# Reading side-chain changes in a minibinder against a ribosomal L18e/L15P domain protein

A methionine on one of the target's helices lies at the center of this site, its flexible, nonpolar side chain surrounded by aromatic rings of the starting binder. The target is a ribosomal protein L18e/L15P domain-containing protein from flowering plants (Mesangiospermae), and the minibinder is 76 residues long.

Target sequence: MTLLKRYVLRLFISLKYITANVVDRNNGKIVVTASTVEHALKNTLECGRSCNAKAASVVGEVLAMRLRVEGLEHGQGRGIHVDVNKEIEKKGFKNRTKIWAIVNALKSNGIKLILEDEDNTGPESSSRYREGDEFINTKD

Starting binder sequence: SFMRLLESGLNYGRKQGRPAFLQRVKGFKSRAEAEIEMEKYANMYREFFPNYEIFFEIFPDGDYYAGDVYVRRRPQ

Computed backbone of the complex, before any changes:
């Protein structure tokens, strides 16, 4: 009874593209994806030469809609797990803004994300800290 | 928001009422399976976008079939 992480968010970020996948850990299958390399998104995105945080936010918004259509916005009650600190380590600190743009776009569009804490880092990784952030947060 | 992105894509296709792409679904073993499943996807999108026309197209994808869901403005 320990399989609480069924759906996980995996990110692939480069200068020229951003891809976000939701993977079902039960079978390793990508169940939903969104990427700046999709022909339709290329025509509507402003990131033609390079992808920035705005393009990352768009990927998150598209992923969120597709997740809602799949009925997976709440990960079937388990949420969708993402280890933001691990993603930042893998992608490099310079991509932190893009990673958070995706995460915030998903949250703002009704996706139940479980932000994993890998140890006792507490406030900066905690949803409690994010509650305070709502009053001064990233939205304008 | 997604609605602003949707409207921007539709405006880009402007005078032809070109459809905007919503989603590709892959991995169907047969065209018949794809038709059944893509209709379910289209119906879900119709719930989200009741004022728009939703349709899909199915095509071969290697050893499988895939489908694309599109949206366009309803004619006046």

All structures and outcomes here are computed, by predicting each complex and scoring its interface, and none is measured.

The methionine is target M65, and binder F2, Y45, F48 and F49 gather around it. The binder's first helix also reaches target N43, V58, E61 and V62, its first strand hydrogen bonds to target R66 and E70, and its second helix covers target R68, V69 and E70. Each mutant is made from and compared with the current lead, the best design so far, which at first is the starting binder.

## F21M+L22H

F21M+L22H comes out behind in the prediction. In the lead's first strand, F21 grazes target A40 and R66, while the L22 backbone hydrogen bonds to R66. The mutant cannot be placed reliably on the target, so its contacts are unknown. Histidine could make the same backbone bond, which suggests that the trouble lies in side-chain shape or polarity at either position.

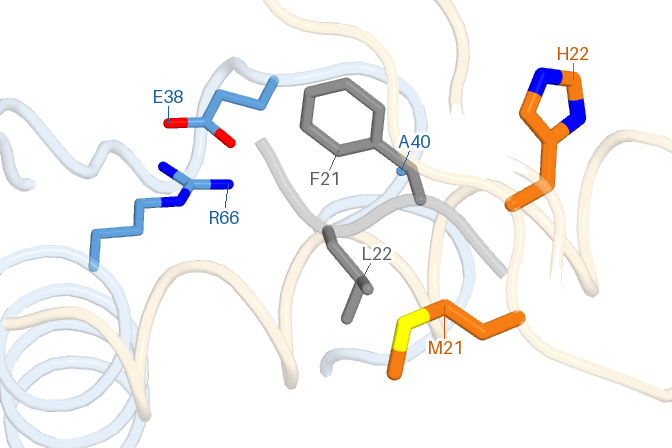
F21M+L22H overlaid on the lead's pose, with old side chains gray, new ones orange, and target E38, A40 and R66 blue. Each close-up shows one of several predicted models, with close polar atoms joined by dashes; the text goes by what most predictions agree on, which may be fewer bonds.

## Y45M+F48Q

Y45M+F48Q is inferior by the score. Both original rings project from the second helix onto target M65 and V69, and F48 also meets target R68. No dependable complex emerges, perhaps because two flexible chains, one of them polar, cover this nonpolar patch poorly.

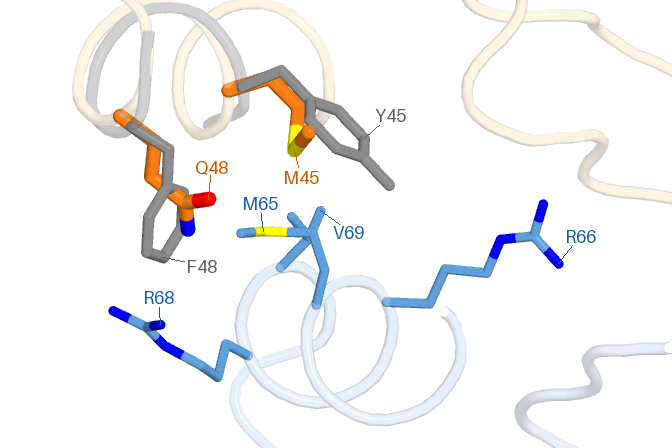
Y45M+F48Q on the lead's pose, beside target M65, R66, R68 and V69.

## L5M+Y45M

The prediction puts L5M+Y45M behind the current lead. Binder L5, in the first helix, rests against target V58, and Y45 against target M65 and V69. Methionine keeps both positions nonpolar, yet the mutant's placement is uncertain, hinting that shape matters as well as hydrophobicity.

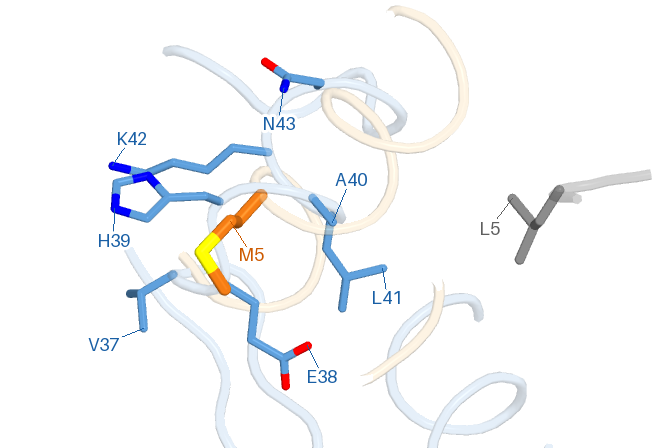
L5M on the lead's pose, with target residues V37 through N43.

## Q23E+F48L

Q23E+F48L also comes out behind. Q23, in the first strand, hydrogen bonds to target E70, so glutamate could bring like charges together. Leucine meanwhile offers target M65, R68 and V69 less surface than F48 does. With no trustworthy model of the complex, either change could be responsible.

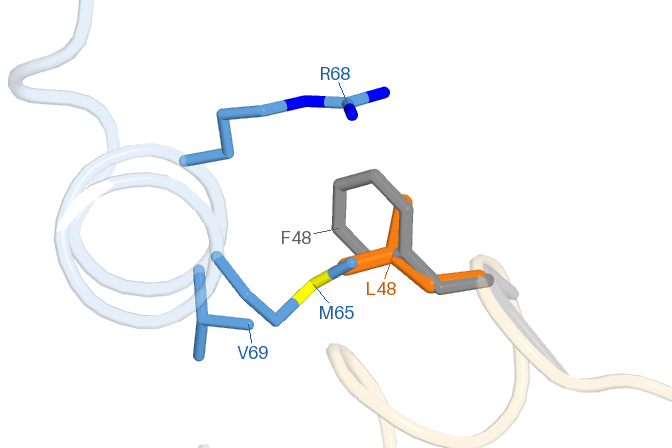
F48L superimposed on the lead, near target M65, R68 and V69.

## E7Q+F48L

By the score, E7Q+F48L is inferior to the lead. E7, in the first helix, has no persistent target contact, and the mutant's position is unresolved. Losing the F48 ring is the more visible suspect, although removing a charge could also affect the binder's own helix.

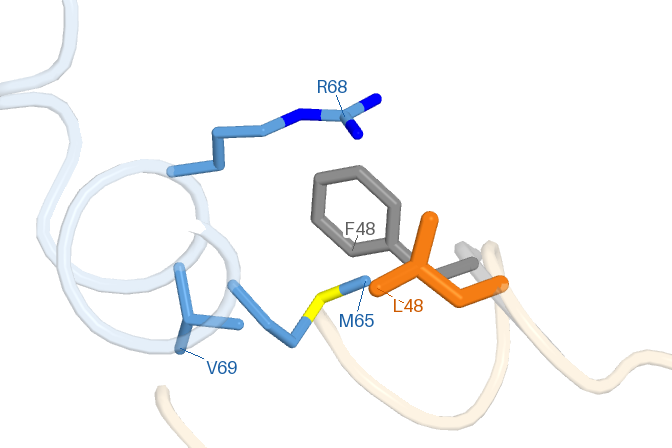
Target M65, R68 and V69 around F48L, drawn in the lead's pose.

## F2Y+Q23S

F2Y+Q23S falls behind in the prediction. F2, early in the first helix, lies against target V62 and M65 and makes a backbone hydrogen bond to target E61. Tyrosine brings a hydroxyl toward that nonpolar surface, and serine may be too short to replace the bond from Q23 to target E70. Both explanations are inferences, as the mutant has no well-defined placement.

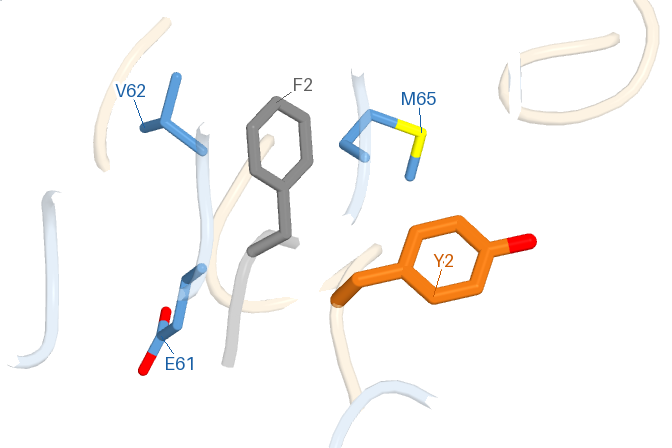
F2Y overlaid on the lead, with target E61, V62 and M65.

## F21W+Q23F

F21W+Q23F is inferior by the score. Tryptophan adds bulk where F21 only brushes target A40 and R66, and phenylalanine cannot make the side-chain hydrogen bond that Q23 offers target E70. The new contacts cannot be read with confidence, leaving both crowding and the missing bond as plausible causes.

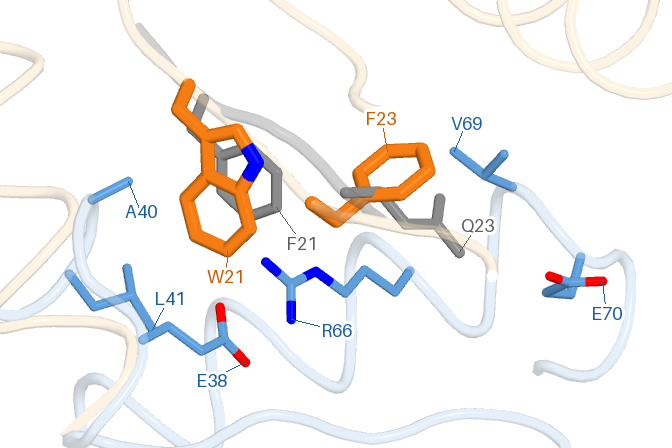
F21W+Q23F in the lead's pose, near target E38, A40, L41, R66, V69 and E70.

## F48V

F48V on its own comes out behind. It removes the ring lying over target M65, R68 and V69, and no reliable arrangement is predicted. Here the cost belongs to a single change. Valine is short and branches close to the backbone, so it probably reaches less far and suits the helix less well.

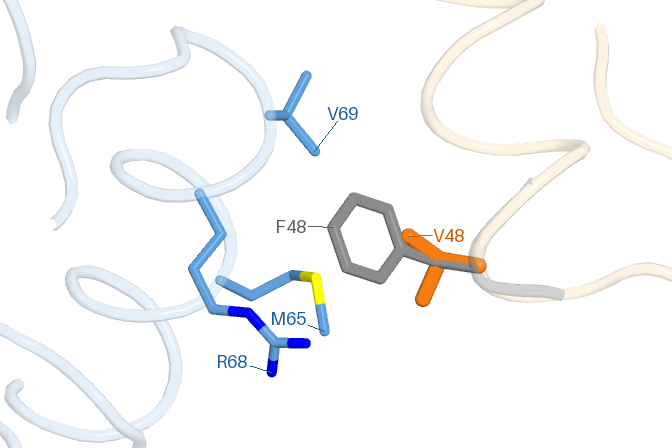
F48V superimposed on the lead, beside target M65, R68 and V69.

## Y45F+F48L

The score rates Y45F+F48L inferior. Both positions face target M65 and V69 in the lead, and the changes look mild, removing a hydroxyl at one and trading a ring for leucine at the other. Even so, the complex becomes uncertain, and the pairing hides which change costs more.

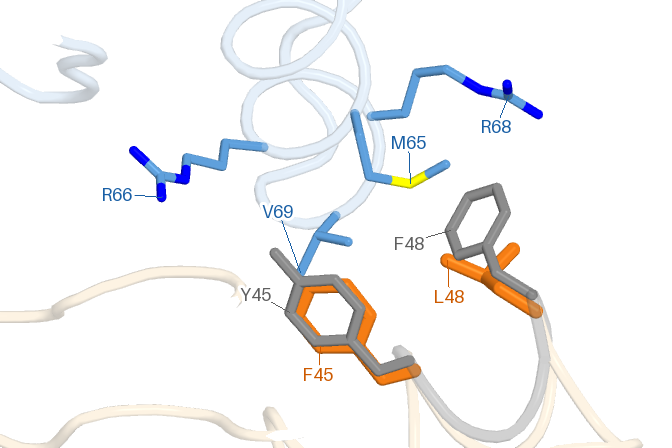
Y45F+F48L on the lead's pose, with target M65, R66, R68 and V69.

## L22F+F48Y

L22F+F48Y ends up behind the lead in the prediction. L22 bonds to target R66 through its backbone, and F48 covers target M65, R68 and V69. The mutant's contacts are not dependable, but both side chains grow, so crowding is possible. Keeping a ring at binder position 48 is not enough in this pair.

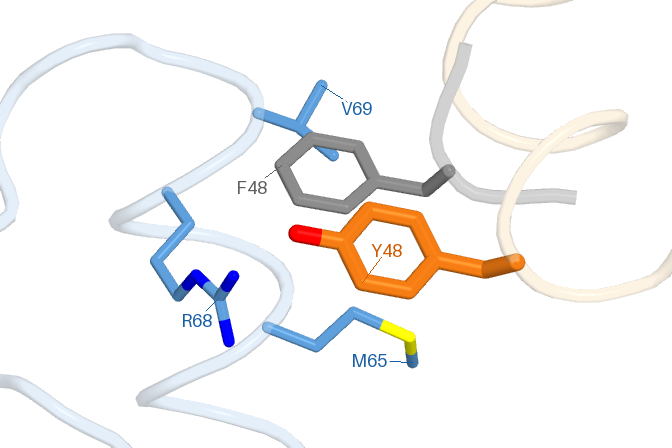
F48Y beside target M65, R68 and V69.

## M44A+F48L

M44A+F48L comes out ahead in the prediction. In the second helix, M44 only skims target R68 and V69, whereas the small A44 sits against V69. L48 keeps just a light touch on target M65, R68 and V69, and binder L22 gains contact with M65.

Trimming both side chains may let the binder settle differently against the target helix. F48L has also appeared in three losing mutants, so its partner seems to matter, but M44A is not tested alone and the credit belongs to the pair. Both changes carry forward in the new lead.

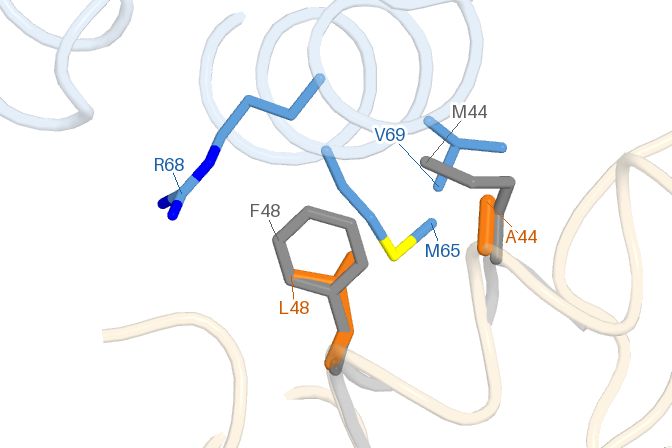
M44A+F48L with target M65, R68 and V69.

## S1T+Y41F

Against this new lead, S1T+Y41F is inferior by the score. S1, at the binder's tip, makes only glancing contact with target E61. Y41, in the second helix, leans on target V69 and E70 and hydrogen bonds to E70. Losing its hydroxyl is a likely cost, though the accompanying change and an uncertain placement leave that unproven.

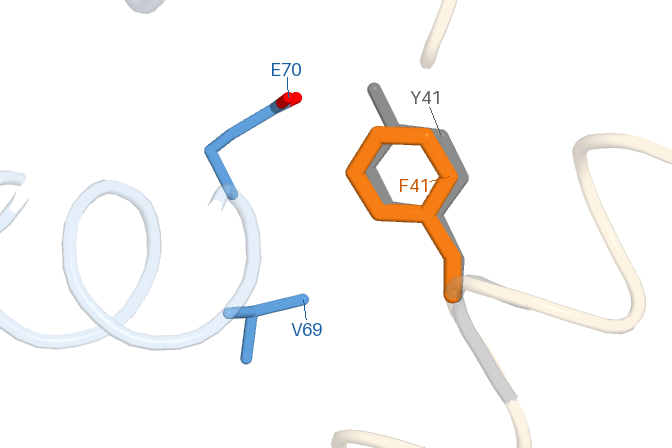
Y41F overlaid on the lead, next to target V69 and E70.

## S8M

S8M is superior by the score and joins the current lead. Serine at this first-helix position hydrogen bonds to target E46, whereas methionine lies against target T44. Binder L5 gives up its own contact with T44. Covering the threonine's methyl group may be worth more than a polar bond that has to compete with water.

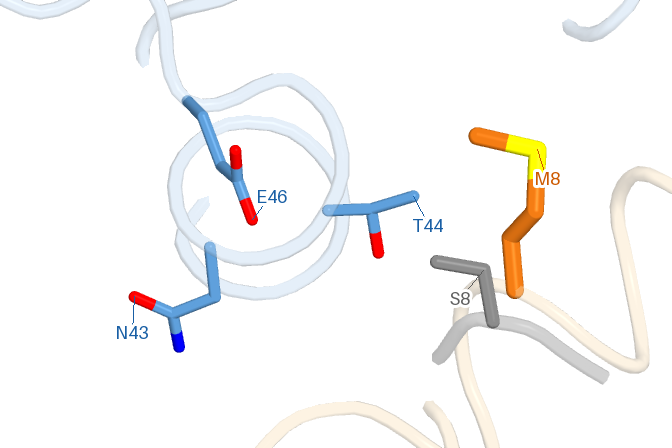
S8M near target N43, T44 and E46.

## R4E+L22A

R4E+L22A comes out far behind in the prediction. R4, in the first helix, has no lasting target contact, while L22 now touches target M65 besides bonding to target R66. The mutant finds no convincing placement. Alanine probably cannot reach the methionine, though the charge reversal at binder position 4 may contribute too.

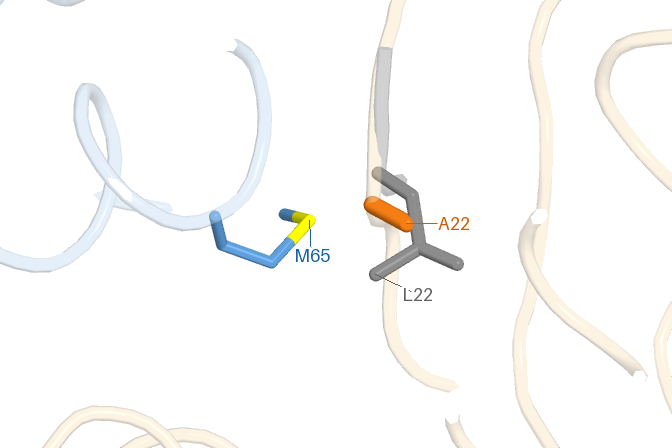
L22A beside target M65.

## F2Y+Q23Y

F2Y+Q23Y is far inferior by the score. In the current lead, F2 nestles among target A64, M65, R68 and N109, and Q23 lies along target R66 while bonding to E70. The mutant's contacts are unresolved, but the tyrosines may be too polar for the first site or too bulky for the second. Both mutants containing F2Y also replace Q23, so the two effects cannot be separated.

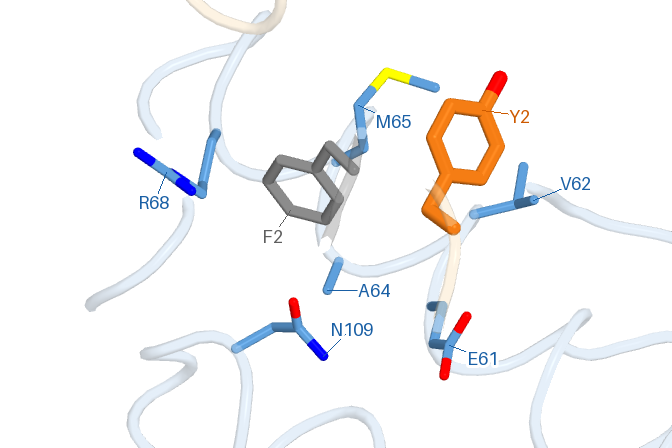
F2Y among target E61, V62, A64, M65, R68 and N109.

## G9L+G13A

The prediction places G9L+G13A far ahead, and both changes enter the lead. G9 just grazes target T44, L9 lightly meets target A40 and L41, and binder position 13 has no consistent target contact before or after. Elsewhere, binder M8 gains contact with target V58.

These modest differences hardly explain so large a gain. Both glycines sit in the first helix, and leucine and alanine favor helical structure much more than glycine does, so a steadier helix is a reasonable inference.

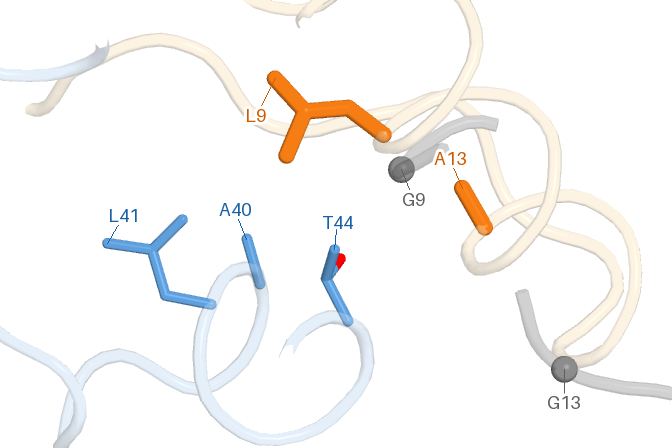
G9L+G13A with target A40, L41 and T44.

## F2W+L5N

F2W+L5N comes out far behind the current lead. W2 keeps the contacts of F2 with target M65 and N109 but loses A64. L5 lies against target E61, V62 and M65, whereas N5 meets V58 and E61 and hydrogen bonds to E61. Binder L9 also settles onto target A40. The new contacts apparently fail to repay the nonpolar coverage lost around target M65.

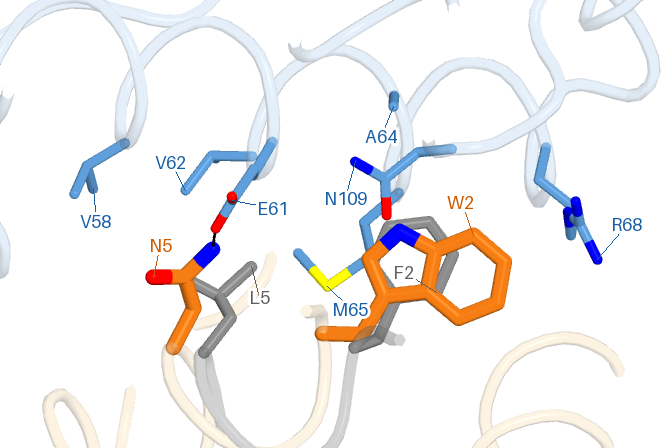
F2W+L5N near target V58, E61, V62, A64, M65, R68 and N109.

## S8M+G9L+G13A+M44A+F48L

The best design of the series carries S8M+G9L+G13A+M44A+F48L. It comes out far ahead of the starting binder, and its interface is predicted with confidence.

Final binder sequence: SFMRLLEMLLNYARKQGRPAFLQRVKGFKSRAEAEIEMEKYANAYRELFPNYEIFFEIFPDGDYYAGDVYVRRRPQ

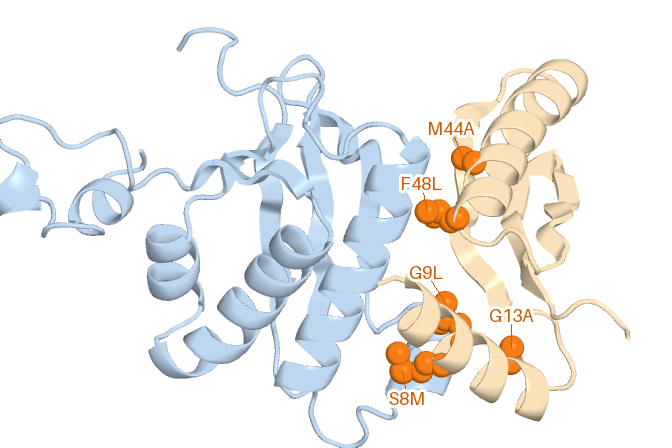
The whole final complex, with the target pale blue, the binder pale orange and side chains that differ from the start as orange spheres.

## What this target wants from a binder

The predictions favor a nonpolar enclosure for target M65, supplied by binder F2, L5, L22, Y45 and F49. Beside it, binder Y41, A44 and Y45 cover target V69, with the small A44 favored in combination with L48. At the polar edge, binder Q23 and Y41 hydrogen bond to target E70, and the L22 backbone to target R66.

Along the first helix, the predictions prefer a long nonpolar side chain at position 8, spanning target T44 and V58, and the leucine and alanine pair over glycines at 9 and 13. Binder Y12 extends the interface to target N43 and T44, and binder F21 to target A40.

The predictions disfavor valine at binder position 48 in the starting design. They also disfavor mutants that alter F2 or L5, reshape F21, L22 or Y45, or replace the hydrogen-bonding partners of target E70. These latter warnings come from paired changes, so they mark positions to treat cautiously without showing that each substitution would lose alone.